The starting design is a helical minibinder of 94 residues that rests mainly through its fourth and sixth helices on a largely helical face of its target, a lysozyme inhibitor LprI-like N-terminal domain-containing protein. All structures here are computer models, and all binding effects are predicted from them, not measured.

Target: MKATILSGLMVLAMPALAFSKDKCADAMDQATMNECANVAFKKSDSQLNELYKKIETRLSDNTDTKKLLAQAQRAWIKFRDAECDFQRSASAGGSVMPMIISMCMDGMTQSRIKDLQNYLNCKEGDMSCPVPSAN

Starting design: DEAEELIKLLWKASAEDKIKAIKALVKEDKEALKKVAKKVGYKKDVSGLFGGSALQIVFGVANKLSKEDLEELEKEFSSYASYRNLFEFAIRRK

The predicted pose of the binder on its target:
Amino acid sequence: MKATILSGLMVLAMPALAFSKDKCADAMDQATMNECANVAFKKSDSQLNELYKKIETRLSDNTDTKKLLAQAQRAWIKFRDAECDFQRSASAGGSVMPMIISMCMDGMTQSRIKDLQNYLNCKEGDMSCPVPSAN
Amino acid sequence: DEAEELIKLLWKASAEDKIKAIKALVKEDKEALKKVAKKVGYKKDVSGLFGGSALQIVFGVANKLSKEDLEELEKEFSSYASYRNLFEFAIRRK
Repeated sequence: MKATILSGLMVLAMPALAFSKDKCADAMDQATMNECANVAFKKSDSQLNELYKKIETRLSDNTDTKKLLAQAQRAWIKFRDAECDFQRSASAGGSVMPMIISMCMDGMTQSRIKDLQNYLNCKEGDMSCPVPSAN
Repeated sequence: DEAEELIKLLWKASAEDKIKAIKALVKEDKEALKKVAKKVGYKKDVSGLFGGSALQIVFGVANKLSKEDLEELEKEFSSYASYRNLFEFAIRRK
């Protein structure tokens, strides 16, 4: 069982500043690699949710555009899940499959993060950008 | 075949030797790496183990590669989704 590796709490006695990244840098077993990729996806997912909330706030006075944003995001999530299920299909039943899924989802989420960041940084007067500037 | 033998050899190698071998393949025999990648993407041999083992091996080495090497690999393997995702993942950690 690879799960018991995470109970090795003795590493918490080391300096905390960058310790958790060393486990990923030295990962040699599949369970640790799966966890590293999962943590990366959870981090990018959290960042995406923060950007989505910022856009919602800028759209507070435009209910119709907020509905379109929500519809687009739901469709994107469905696409992300379907695409990553497609990509992992060759590894079904293998211990590498969780790593493949997590890296796929993280990669797609990073691309969506860039899209949402671009929306937050639209130049004033850009009629192709649905998100008003911060001011 | 050659890709299966390469996977078997790399699987048994030390972490240091895996790194040396992958760096050498990037410089000298990208076709061997592409053949390994094709096992993951197209062929489901007797088990997914060979394709999954190759990706596991490359994951274990990727964080030890330079950002420049990773960018070259990402470009070279841009049509291989799992490898592209892996190299982009490793670049982001730099």

On binder helix 4, Leu55 and Phe59 cover a hydrophobic patch made of target Met33, Met99, Ile100 and Met103. Helix 6 adds Leu86 and Phe89, and its Asn85 hydrogen-bonds to target Gln87. Salt bridges join binder Lys64 to target Asp26 and binder Arg92 to target Asp106, while helix 2 touches Met28 in a target loop. Each candidate is made from, and compared with, the best design so far, called the working design.

The first candidate is Q56R/A81V. Binder Gln56 lies against target Gln30 and Met33, and binder Ala81 against target Gln87. The predicted outcome, relative to the start, is a large gain, and this becomes the working design. Arg56 keeps the Met33 contact and hydrogen-bonds to the backbone of target Met28, while Val81 stays on Gln87. Glu4, Ile7 and Lys8 of binder helix 1 also gather around Met28. A better grip on this loop probably helps, although the two changes are not separated.

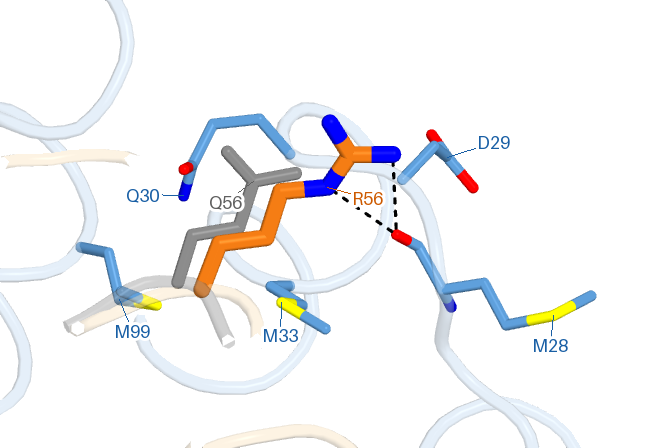
Q56R near target Met28, Gln30 and Met33, with the old side chain gray, the new one orange and target residues blue. The close-ups each come from a single predicted structure, whose polar contacts are dashed; the text counts only contacts that most of the models share.

Next comes F59Y/G60A. Binder Phe59 sits among target Met33, Met99 and Met103, and Gly60 only grazes target Ala27 and Met33. Once these changes are made, the modelled interaction is strengthened, and both are carried forward. Tyr59 keeps the methionine contacts and hydrogen-bonds to the backbone of target Cys24, while Ala60 remains at the edge of contact. Binder Phe89 now reaches target Cys36, though binder Asn63 and Lys64 lose their bonds to the target backbone. Tyrosine plausibly suits this spot by offering a ring to the methionines and a hydroxyl to the polar backbone beside them.

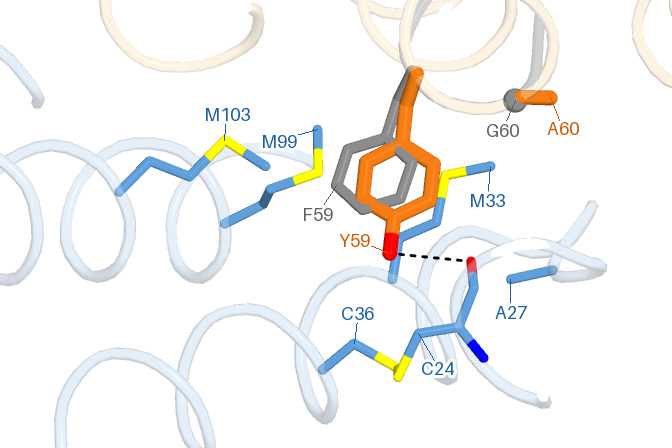
F59Y/G60A among target Cys24, Ala27, Met33, Met99 and Met103.

L55K/N63E replaces binder Leu55, which touches target Val96, Met99 and Ile100, and binder Asn63, which touches target Ala25. Predicted affinity is about level, so the working design stays. Lys55 retains Val96 and Ile100 but not Met99, and Glu63 still meets Ala25. The long hydrocarbon stem of lysine may stand in for much of a leucine.

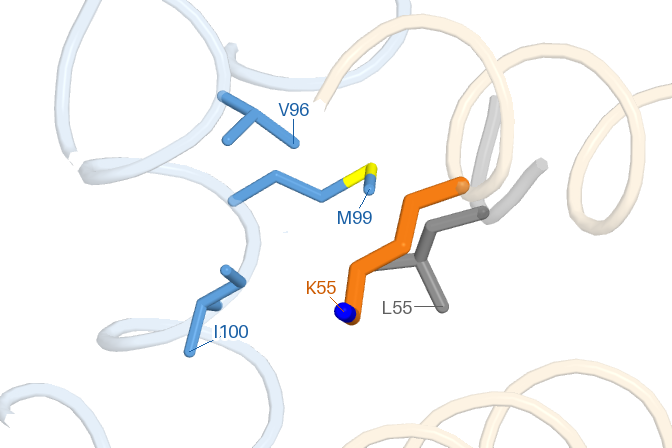
L55K beside target Val96, Met99 and Ile100.

Y59F/R92Y alters the binder tyrosine bonded to target Cys24 and the arginine that pairs with target Asp106 and leans on Gln110. With these changes, the binder is predicted to hold the target less firmly. Phe59 keeps the methionines but has no hydroxyl for Cys24, and Tyr92 keeps only Gln110. Binder Arg93 switches from target Asp22 to Asp106, and binder Asn63 and Lys64 regain their backbone bonds, apparently without making up the difference.

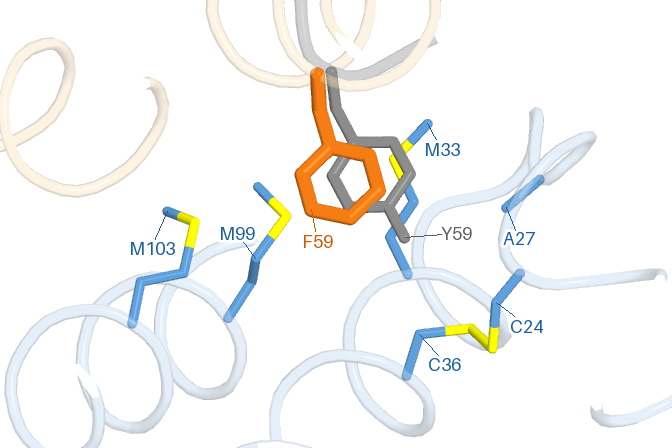
Y59F among target Cys24, Met33, Met99 and Met103.

L55F/L86F changes two binder leucines, the first on target Val96, Met99 and Ile100, the second on target Met103. Predicted binding moves downward. Phe55 trades Val96 for Met103, which Phe86 also touches, and binder Tyr59 loses its bond to target Cys24. Two more rings around one methionine may crowd the tyrosine, so a hydrophobic patch need not reward extra bulk.

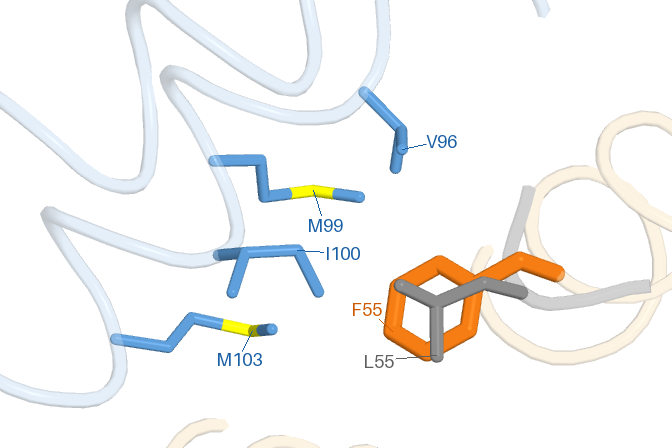
L55F beside target Val96, Met99, Ile100 and Met103.

K64R/V81A concerns binder Lys64, paired with target Asp26, and binder Val81, resting on target Gln87. The computed result for binding is rough parity with the working design, which is kept. Arg64 preserves the salt bridge and adds a hydrogen bond to the backbone of target Ala25, while Ala81 still reaches Gln87. Either positive residue seems to serve at 64. Valine at 81 may matter little, unless the two changes offset each other.

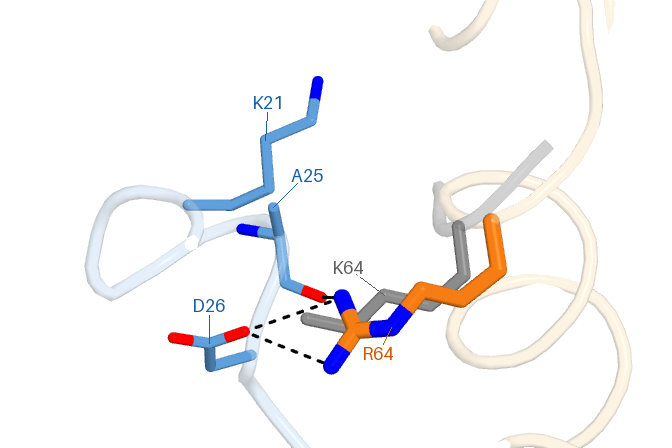
K64R near target Lys21, Ala25 and Asp26.

In A60W/R92K, the outgoing binder alanine brushes target Ala25, Ala27 and Met33, and the arginine engages target Asp106 and Gln110. Against the working design, the predicted outcome is a large loss. Lys92 keeps both partners. Trp60 settles against target Asp26, and binder Trp11 loses its contact with that residue. Since the salt bridge at 92 survives, suspicion falls on the bulky tryptophan, though lysine could also be a poorer fit than arginine.

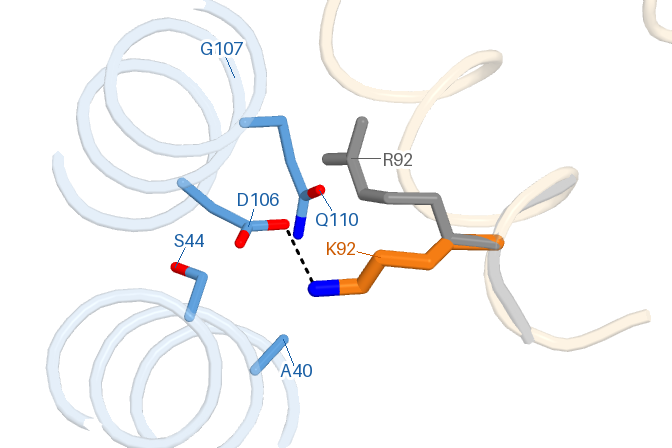
R92K near target Asp106, Gly107 and Gln110.

A60E/N85F changes the same lightly engaged alanine along with binder Asn85, which hydrogen-bonds to target Gln87 and touches Met103. With both in place, the predicted interaction is severely undermined. The modelling finds no reliable placement for the binder, so new contacts cannot be read. Phenylalanine cannot make the asparagine's hydrogen bond, and a glutamate near target Asp26 might be repelled, but these explanations are conjecture.

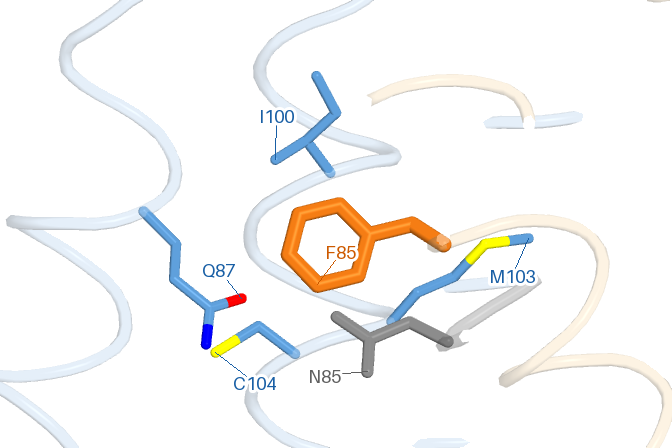
N85F laid onto the earlier design's pose, near target Gln87, Ile100, Met103 and Cys104.

The candidate L55G/N85V replaces the binder leucine on target Val96, Met99 and Ile100, and again the asparagine bonded to target Gln87. Predicted affinity falls sharply, and the binder's position is again uncertain. On chemical grounds, glycine removes a hydrophobic side chain and tends to destabilize a helix, while valine offers Gln87 no polar partner. Either could be responsible.

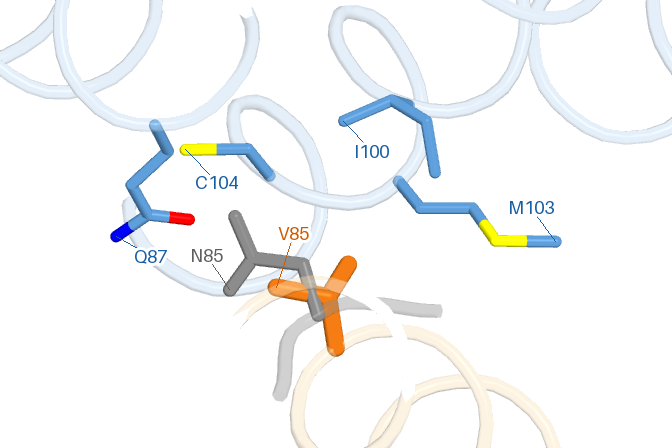
N85V near target Gln87, Ile100, Met103 and Cys104.

L55V/F89Q changes that leucine together with binder Phe89, whose ring covers target Cys36, Ala37, Ala40 and Met103. This binder is expected to hold the target far less firmly. Val55 keeps the leucine's partners, and Gln89 touches both alanines and hydrogen-bonds to target Asp106. However, the binder shifts, and its Arg56 and Tyr59 lose their bonds to the target backbone. A new polar contact seems a poor exchange for a ring seated on a nonpolar surface.

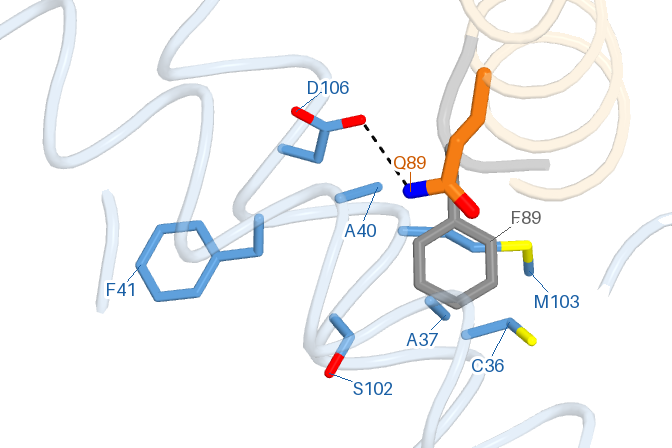
F89Q near target Cys36, Ala37, Ala40, Met103 and Asp106, with the old binder laid onto the new pose.

K8I/R56W involves two binder residues at target Met28: Lys8 lies against it, and Arg56 bonds to its backbone while touching target Met33. The computed direction for binding is downward. Ile8 still meets Met28, and Trp56 contacts both methionines, but the hydrogen bond is gone. Nonpolar contact alone may not replace that anchor.

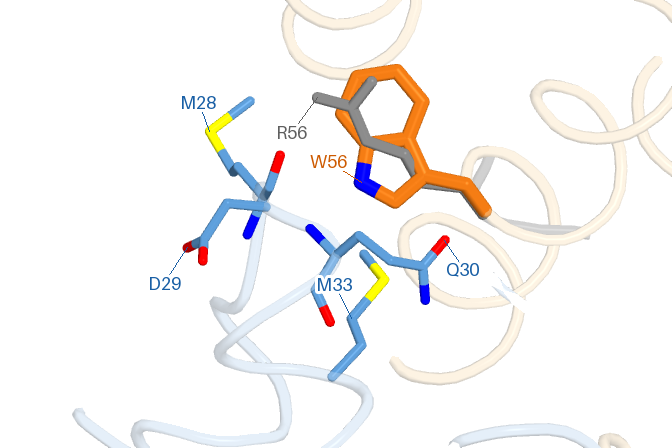
R56W beside target Met28, Asp29, Gln30 and Met33.

K64E/R92Q changes the binder's salt-bridge partners for target Asp26 and Asp106. When binding is modelled, the result is a large loss relative to the working design. No trustworthy arrangement of the complex emerges. Charge offers a likely reason, since one aspartate would face another negative group and the other a neutral amide.

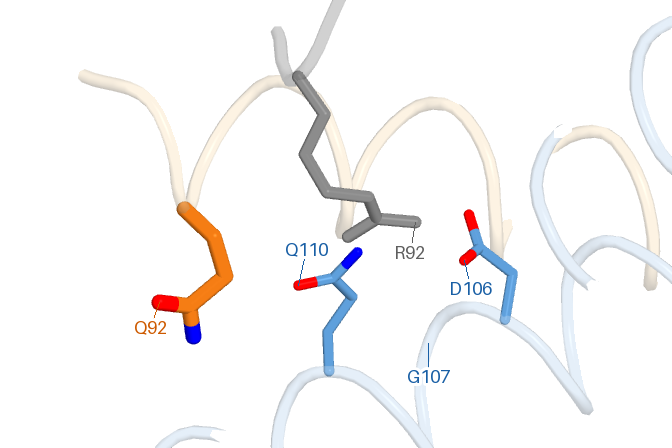
R92Q laid onto the earlier design's pose, near target Asp106, Gly107 and Gln110.

Y59I/R92N replaces binder Tyr59, set between the target's methionine patch and Cys24, and binder Arg92, on target Asp106 and Gln110. The predicted outcome is a large loss. Ile59 retains target Met33 and Met99 but misses Met103 and Cys24, while Asn92 scarcely reaches Gln110 and makes no salt bridge. Binder Arg93 also lets go of target Asp22 and Cys24. Both replacements appear to lack the reach and the bonding groups of the originals.

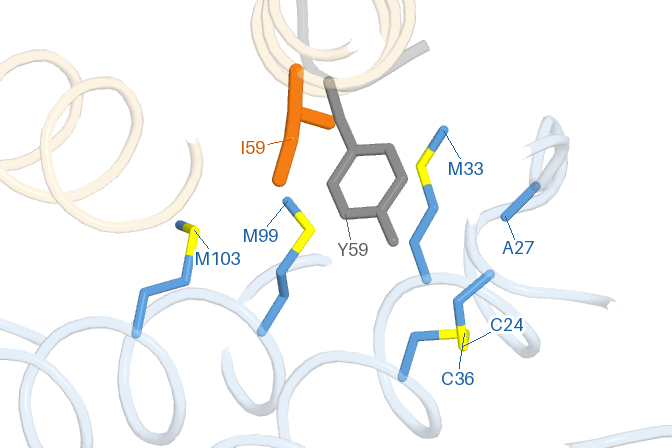
Y59I among target Cys24, Met33, Met99 and Met103.

I7F/A60I alters binder Ile7, which touches target Met28, and binder Ala60, which skims target Ala25, Ala27 and Met33. Once the pair is introduced, the modelled interaction is weakened. Both new side chains meet Met28, and Ile60 also presses on Met33. Meanwhile binder Glu4 and Lys8 leave Met28, and binder Leu55 leaves target Val96. The added bulk seems to displace existing contacts.

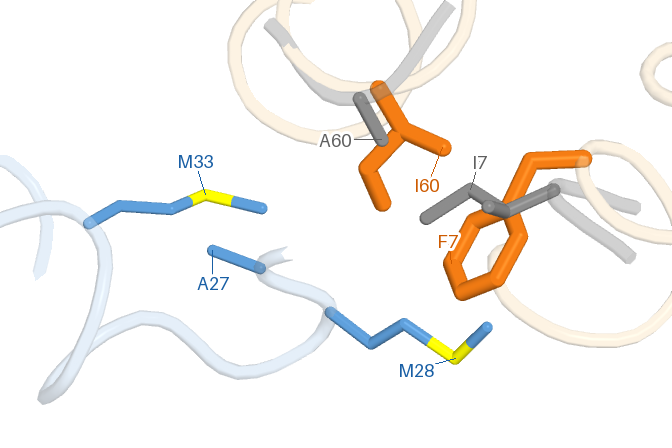
I7F/A60I beside target Ala27, Met28 and Met33.

A60I/F89I combines the same change at 60 with one at the binder ring covering target Cys36, Ala37, Ala40 and Met103. Predicted affinity drops. Ile89 keeps Ala40 and Met103 and touches target Asp106, but gives up Cys36 and Ala37. Ile60 again meets target Met28 and Met33, and binder Glu4, Ile7 and Lys8 all lose Met28. Helix 1 sheds contacts in both Ile60 candidates, which suggests that the isoleucine competes with it for Met28.

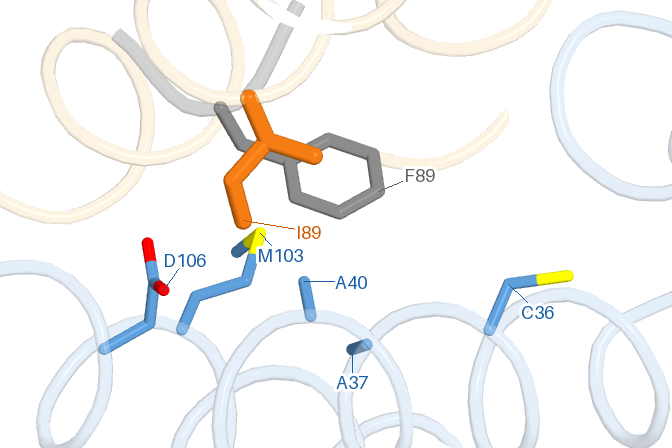
F89I near target Cys36, Ala37, Ala40, Met103 and Asp106.

K64D/S82V replaces binder Lys64, the partner of target Asp26, and binder Ser82, which just reaches target Ile100. With these changes, the binder is predicted to grip the target less firmly. Val82 rests against Ile100, but Asp64 finds no lasting partner. The binder shifts, and its Glu16 and Ile19 take over target Met28 from Glu4, Ile7 and Lys8. The lost salt bridge probably outweighs the added hydrophobic contact.

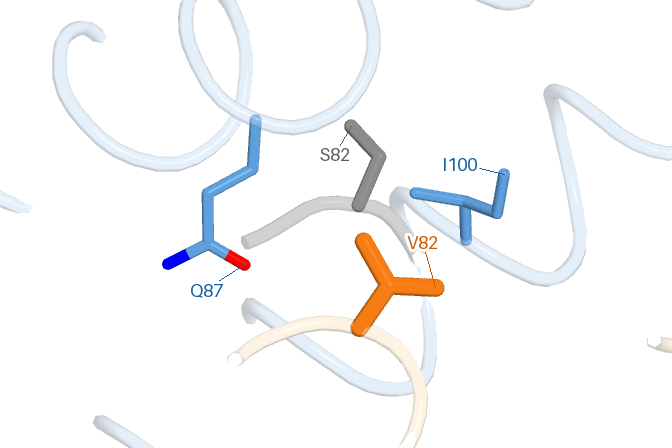
S82V near target Gln87 and Ile100.

The best design overall is therefore the second candidate, which carries Q56R/F59Y/G60A/A81V. It is predicted to bind far better than the start, and its interface is modelled with confidence.

Final design: DEAEELIKLLWKASAEDKIKAIKALVKEDKEALKKVAKKVGYKKDVSGLFGGSALRIVYAVANKLSKEDLEELEKEFSSYVSYRNLFEFAIRRK

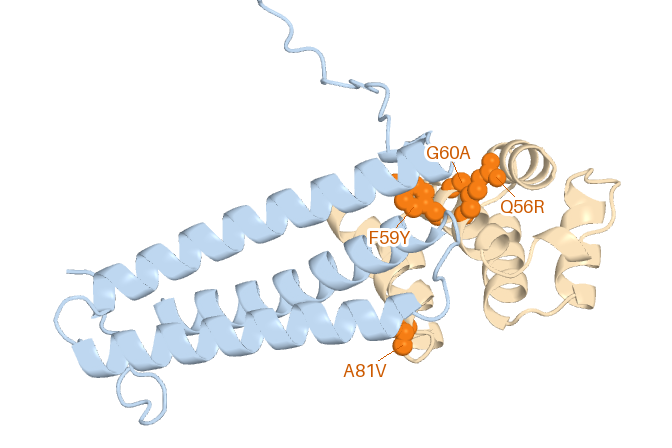
The whole final complex, with the target pale blue, the binder pale orange and the side chains of Q56R/F59Y/G60A/A81V as orange spheres.

Because every candidate carries two changes, preferences at single positions remain inferences. The predictions favor a binder that covers the target's methionine-rich patch with Leu55, Tyr59 and Leu86, and places an aromatic ring at 89 over target Ala37 and Ala40. Binder position 55 seems to want a fairly long, non-aromatic side chain, with lysine tolerated. Around this core, they favor hydrogen bonds from binder Arg56 and Tyr59 to the target backbone at Met28 and Cys24, and from binder Asn85 to target Gln87.

They also favor positive charges facing the target's aspartates: lysine or arginine at 64 for Asp26, and arginine at 92 for Asp106. Binder position 60 is best kept small, leaving helix 1 room at the target's Met28 loop, whereas 63 and 81 appear more permissive. The changes to avoid, by these predictions, are acidic residues at 64, bulk at 60, extra rings around target Met103, and swapping a polar anchor for nonpolar contact alone.